Interviewer: A phenylalanine stands out from a strand at this site on the SEA domain of mouse uromodulin-like 1, our target.

The target sequence is: VAQKLAGNVRITSMQYSESFLNTSSREHREFVELFFRTVRDSLPATLRQHMDAGRIRVDIINITNGSIVVEFNLLMTADLDVREVSAGFLNALQNTSMLEVVRGKTFMQDYNE

The starting minibinder, 63 residues long, is: MSEIERLVRIAADKRELIFNPESSDDERYFRFKVRVNRRLGRRLPEAIIERAFKRAKAEEAAQ

Computed backbone of the complex, before any changes:
Amino acid sequence: VAQKLAGNVRITSMQYSESFLNTSSREHREFVELFFRTVRDSLPATLRQHMDAGRIRVDIINITNGSIVVEFNLLMTADLDVREVSAGFLNALQNTSMLEVVRGKTFMQDYNE
Amino acid sequence: MSEIERLVRIAADKRELIFNPESSDDERYFRFKVRVNRRLGRRLPEAIIERAFKRAKAEEAAQ
């Protein structure tokens, strides 16, 4: 991994469960799968292709109460434009119909900035 | 100096990025947290970061 983006998103369409803290629980696994599917399916085709090819990987860092707050990193290869990836992921999360996301509480930051 | 003051100082080189006039407090907090955790190379308890951010925000407002 050559580049990393830090991300934060707040989701209101689902109820937080204490089981989300247990990374071995079915509830955690199901939520993470939904989150990955939502991100993947909401991206423009070029970014989705990068994700499918493993050039962008989404790492979940933490899932906390506050509705549901997901902290994640995007890990990507050096040849990708960090600004383009950041804008594309932010737009996908803010405009997706698959989850209700709080637009004013969805952020991305170049980790090395 | 206190732990809180150290965290404020750690983020100081990125004050312009963090306290962008067009950014909300939520976005400013997010950027502050990313900077602090990056500089320390580890994650700190949220409560400590929140206190440091509150101090940094107060200092910015006094400017």

How do they meet?

Designer: Structures and outcomes alike are computed here, not measured. That phenylalanine, target F107, meets the binder's second helix, whose F30 also lies against target A6, G7, N8, M108 and Q109. Binder K33 and R43 form salt bridges with target E71.

Interviewer: One binder variant has L to E at position 17, S to N at position 23 and E to L at position 59. Only L17 had a steady contact, against target E113. These mutations would impair recognition. True?

Designer: Not true; predicted recognition stays steady, and the start remains the running best. Binder E17 just grazes target Q109, while binder V34 and R35 settle against that glutamine, possibly compensating.

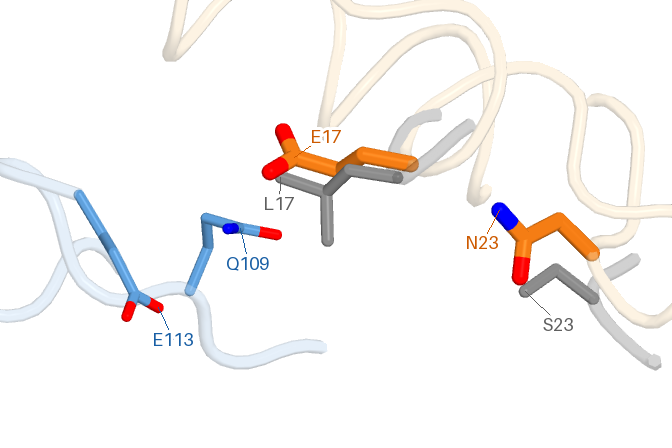
L to E at position 17 and S to N at position 23, with old side chains gray, new ones orange and target Q109 and E113 blue. Here and below, any dashes link polar atoms that lie close in one sampled model; only those that persist from model to model count as bonds in the text.

Interviewer: What would you expect from R to H at position 31? The arginine lay against target Q109 and hydrogen-bonded to it.

Designer: Expect roughly unchanged binding, so it is not kept. The pose differs, with binder H31 against target A6, I61, E71 and F72, and hydrogen-bonded to N73 and the F72 backbone. The tie therefore says little about histidine in the original pose.

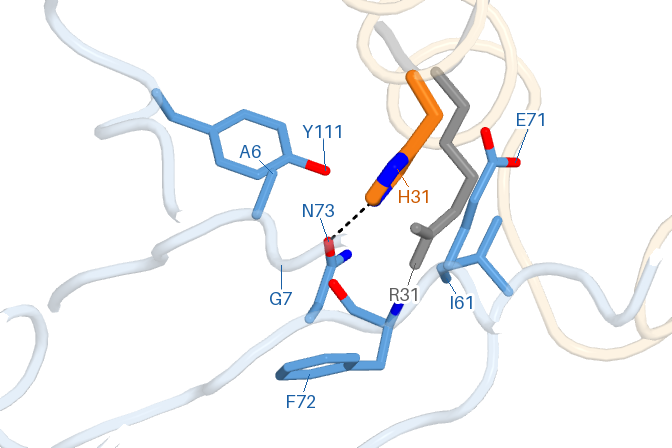
R to H at position 31, with the old binder laid onto the new pose near target I61, E71, F72 and N73.

Interviewer: Binder L17 touched target E113, binder R43 met target I61 and E71, and binder L44 had no steady partner. Does binding survive L to K at position 17, R to K at position 43 and L to F at position 44 intact?

Designer: No, predicted binding probably weakens. Binder K17 hydrogen-bonds to the backbone of target E113, but binder K43 loses both partners. The shorter lysine may not reproduce arginine's salt bridge, though that mutation is not isolated.

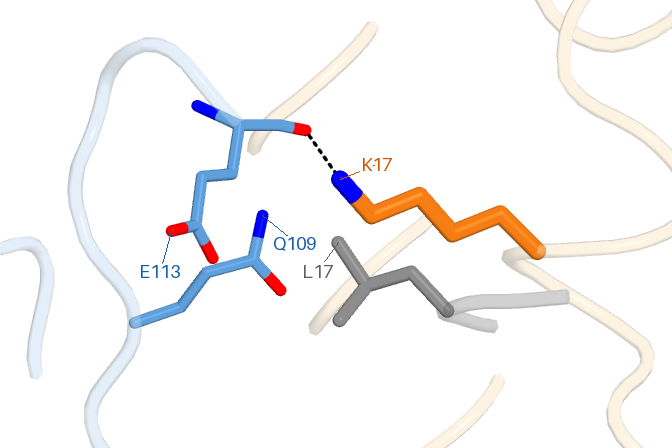
L to K at position 17, with target Q109 and E113.

Interviewer: Should L to V at position 17 alone, shortening the side chain against target E113, bind worse than the running best?

Designer: Yes, it is predicted to bind worse. Binder V17 only brushes target Q109. Glutamate also gave up the packing without an evident cost, so valine's poorer fit to a helix may be the problem.

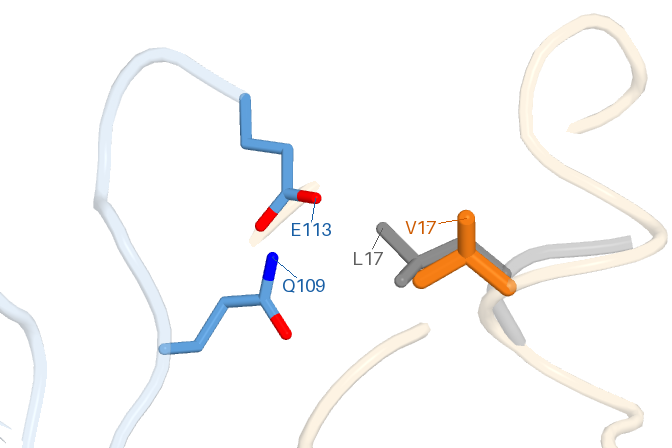
L to V at position 17, with target Q109 and E113.

Interviewer: Take D to G at position 13, L to E at position 17 and E to I at position 59, where only L17 had a steady partner, target E113. True or false: they strengthen binding.

Designer: False; computed binding is essentially unchanged, and the start stays. Binder E17 sits near the like charge of target E113, perhaps tolerably because a chain end can move aside.

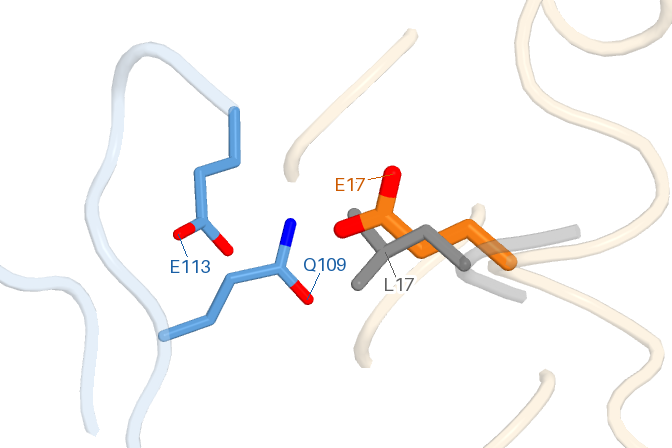
L to E at position 17, with target Q109 and E113.

Interviewer: Binder S24 grazed target G104 and F107, while binder D26 and R31 met target F107 and Q109 respectively. S to F at position 24, D to W at position 26 and R to Y at position 31 would impair recognition. True?

Designer: True, predicted recognition is severely impaired, and no reliable pose emerges. The added aromatic rings may crowd the target strand, but none can be singled out.

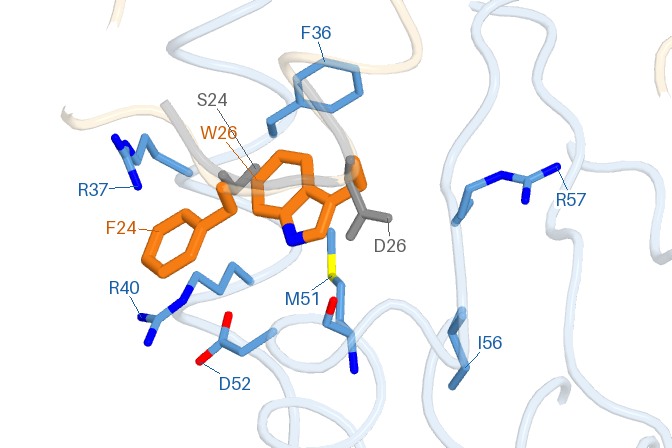
D to W at position 26 and S to F at position 24, with the old binder laid onto the new pose near target F36, R37 and R40.

Interviewer: What would you expect from D to G at position 13, R to F at position 35 and E to R at position 60? Only R35 reached the target, lightly, at E113.

Designer: Expect weaker binding. None of the new residues holds a contact. Losing a positive charge near the target's acidic end might matter, but binder K14 gains a salt bridge there, so the contacts explain little.

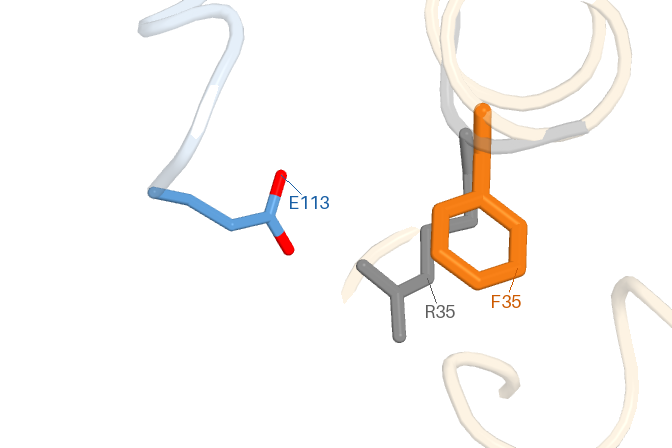
R to F at position 35, with target E113.

Interviewer: Binder E27 touched target F107, binder F30 lay across the strands, and binder R38 hydrogen-bonded to target Y111 and N112. Does binding survive E to W at position 27, F to V at position 30 and R to W at position 38 intact?

Designer: No, predicted binding weakens drastically, and the binder cannot be placed with confidence. Valine probably cannot cover the surface a phenyl ring does, though either tryptophan could also be responsible.

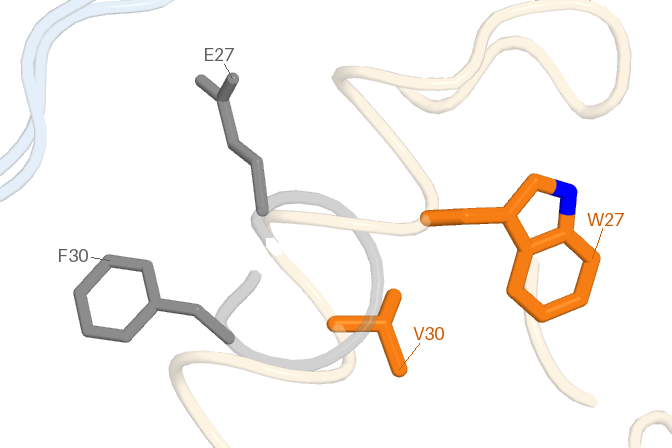
F to V at position 30 and E to W at position 27, with the old binder laid onto the new pose.

Interviewer: Consider L to E at position 17, S to N at position 23 and R to H at position 35. Binder L17 rested on target E113, which R35 brushed; S23 had no steady partner. Should this variant bind worse than the running best?

Designer: Yes, worse in the prediction. Binder E17 skims target Q109 and N112, while N23 and H35 hold nothing. The first two mutations were tolerated earlier, casting suspicion on the histidine, although that earlier variant also changed position 59.

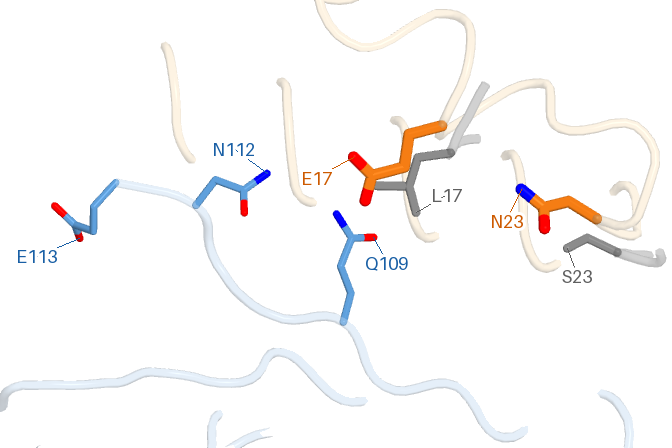
L to E at position 17 and S to N at position 23, with target Q109, N112 and E113.

Interviewer: True or false: E to Q at position 27, which rested on target F107, strengthens binding.

Designer: False; modelled binding is essentially unchanged, so it is not kept. Binder Q27 still meets the ring, although binder F30 loses target M108 and binder R31 loses its hydrogen bond to target Q109. The charge at position 27 appears dispensable.

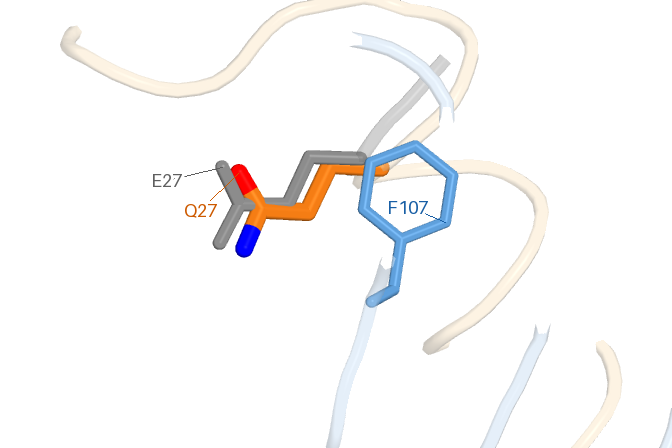
E to Q at position 27, with target F107.

Interviewer: Binder N37 only brushed target Y111. N to D at position 37 would impair recognition. True?

Designer: Not true; recognition is predicted to improve, making this the running best. Binder D37 hydrogen-bonds to target Y111, plausibly because a carboxylate is a stronger acceptor than an amide. Binder K14 and R35 also gain hydrogen bonds to the backbone near the target's end, which may contribute.

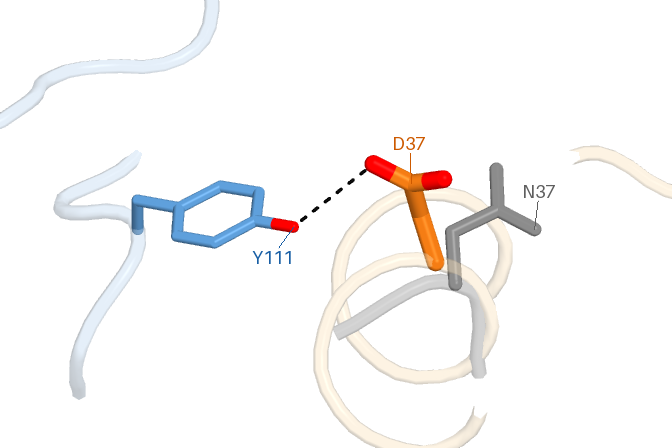
N to D at position 37, with target Y111.

Interviewer: With that carried forward, what would you expect from D to G at position 13, D to E at position 26 and R to H at position 35? Binder D13 had no steady partner, D26 touched target F107, and R35 bonded to the backbone of target D110, Y111 and E113.

Designer: Expect stronger binding; all three join the running best. Binder E26 keeps target F107 and adds salt bridges to target R10 and K105, while G13 and H35 hold no contact. Glutamate's extra carbon probably brings its charge within reach of that basic pair, though no variant isolates it.

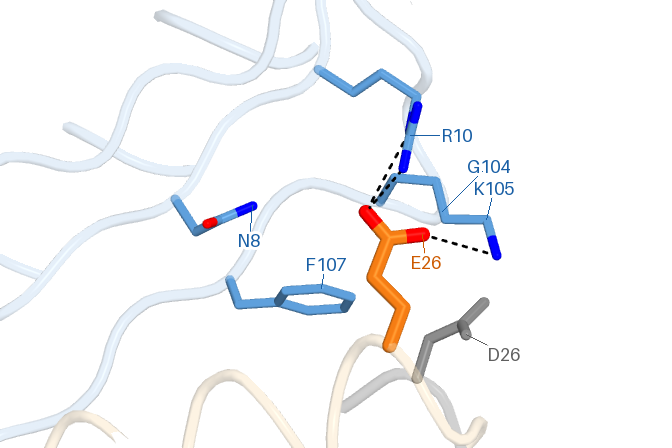
D to E at position 26, with target R10, K105 and F107.

Interviewer: Does binding survive Y to R at position 29, I to L at position 48 and K to E at position 54 intact? None of the old residues steadily touched the target.

Designer: No, it is predicted to weaken. The replacements make no steady contact either. Binder V34 loses target Q109, and binder E46 loses a hydrogen bond to target N62, suggesting an indirect shift.

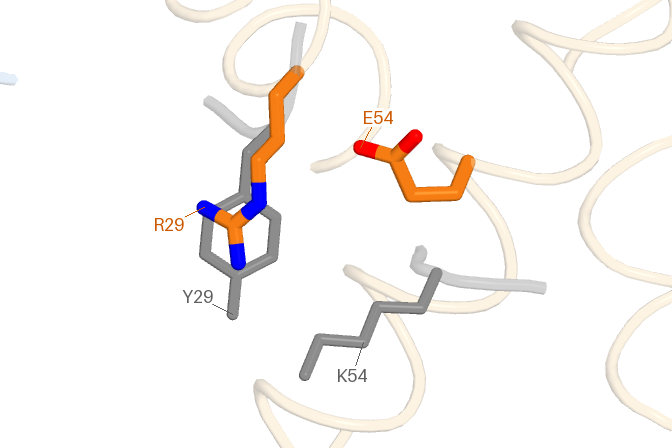
Y to R at position 29 and K to E at position 54.

Interviewer: Should N to G at position 20, Y to R at position 29 and E to V at position 59, all at sites without steady target contact, give worse binding than the running best?

Designer: Yes, computed binding is worse. The new residues stay off the target. Binder E46 again loses target N62, while binder D37 regains a hydrogen bond to target Y111 that had faded, so the cause is unclear.

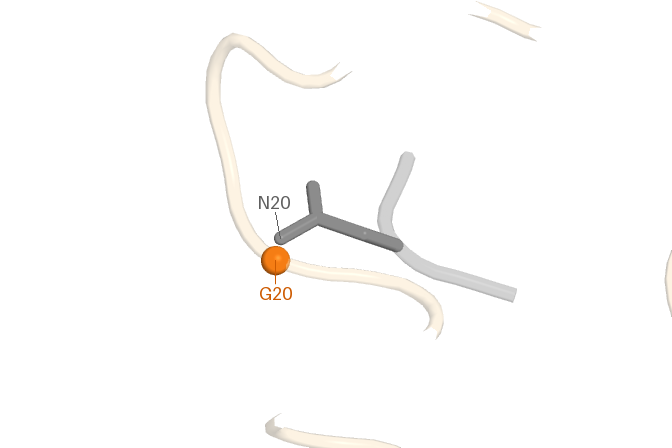
N to G at position 20.

Interviewer: Take Y to R at position 29, I to L at position 48 and I to Y at position 49, again with no steady contacts beforehand. True or false: they strengthen binding.

Designer: True, predicted binding improves slightly, and this becomes the running best. No new contact explains it. The weaker variant sharing R29 and L48 had E54 instead of Y49, so the tyrosine may help, the glutamate may hurt, or both.

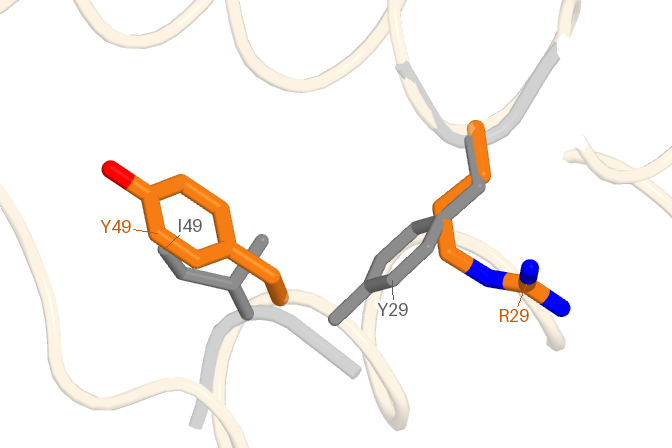
Y to R at position 29 and I to Y at position 49.

Interviewer: Binder E26 paired with target R10 and K105, binder E27 touched target F107, and binder R31 hydrogen-bonded to target M108 and Q109. E to L at position 26, E to S at position 27 and R to S at position 31 would impair recognition. True?

Designer: True, predicted recognition falls sharply, leaving no trustworthy pose. Leucine cannot form salt bridges and serine has little reach, so several neighbouring attachments probably fail together.

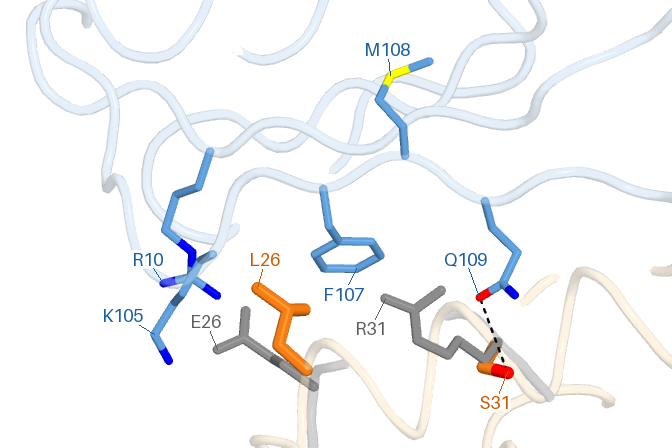
E to L at position 26 and R to S at position 31, with target R10, K105, F107, M108 and Q109.

Interviewer: What would you expect from K to N at position 14, E to Q at position 26 and F to H at position 30? Binder K14 bonded to the backbone of target E113, E26 held the target's basic pair, and F30 spanned its strands.

Designer: Expect far weaker binding, with no dependable placement. Glutamine lacks the charge, and histidine is smaller and more polar than phenylalanine. Either could be costly, as could losing the lysine.

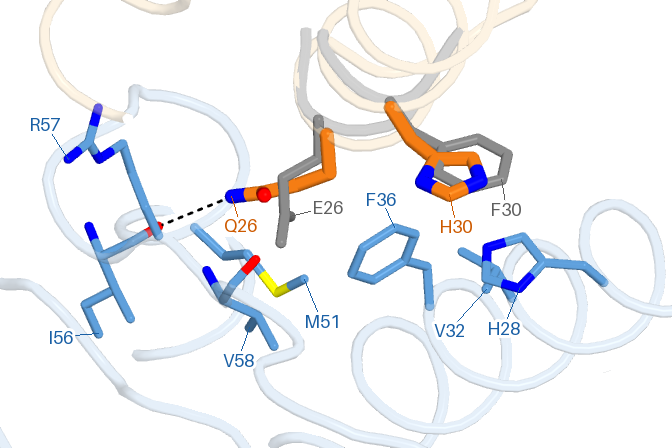
F to H at position 30 and E to Q at position 26, with the old binder laid onto the new pose near target H28, V32 and F36.

Interviewer: Binder L17 grazed target Q109 and E113, binder D37 grazed target Y111, and binder R43 met target I61 and E71. Does binding survive L to K at position 17, D to S at position 37 and R to K at position 43 intact?

Designer: No, modelled binding weakens. Binder K17 grazes the same residues, S37 has no steady partner, and K43 touches target I61 and bonds to its backbone but lacks the salt bridge. Losing that bridge, the aspartate or both could explain it.

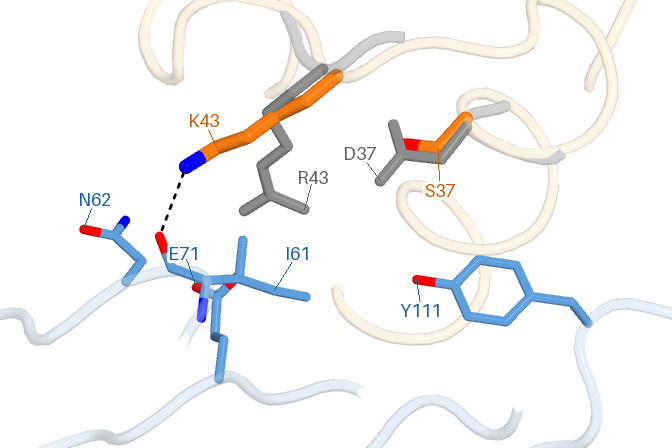
R to K at position 43 and D to S at position 37, with target I61, N62, E71 and Y111.

Interviewer: Which design is best overall?

Designer: The one carrying G13, E26, R29, H35, D37, L48 and Y49. It is predicted to bind far better than the start, with a confidently modelled interface.

Its sequence is: MSEIERLVRIAAGKRELIFNPESSDEERRFRFKVHVDRRLGRRLPEALYERAFKRAKAEEAAQ

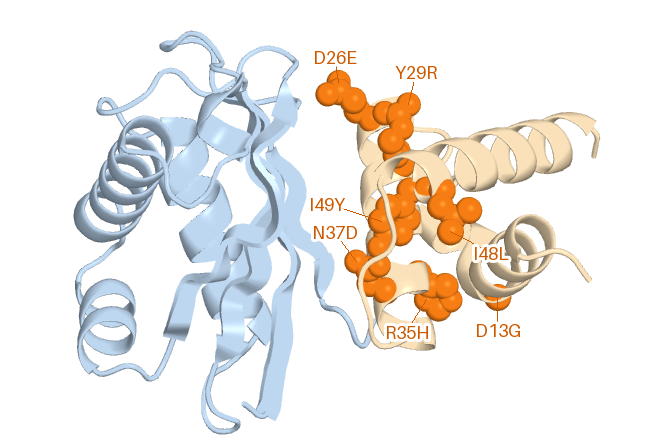
The whole final complex, with the target pale blue, the binder pale orange and side chains that differ from the start as orange spheres.

Interviewer: What does this target want from a binder?

Designer: The predictions favor a helix laid across its strands, with a broad hydrophobic ring at binder position 30 and a compact valine at 34 against target A6, Q109 and Y111. Around these, they favor glutamate at 26 for target R10 and K105, glutamate or glutamine at 27 against target F107, and arginine at 31 for hydrogen bonds in this pose. Aspartate at 37 is the only gain isolated by a single mutation, although it ends up only brushing target Y111.

Long basic side chains complete the interface: binder K33 and R43 pair with target E71, binder R38 rests on target Y111, and binder K14 reaches the backbone of target E113.

The predictions disfavor valine at binder position 17 and, less certainly, lysine at 43. Positions away from the target are not automatically safe to change. Above all, they argue against combined mutations that crowd, shorten or neutralize the helix face formed by binder positions 26, 27, 30 and 31.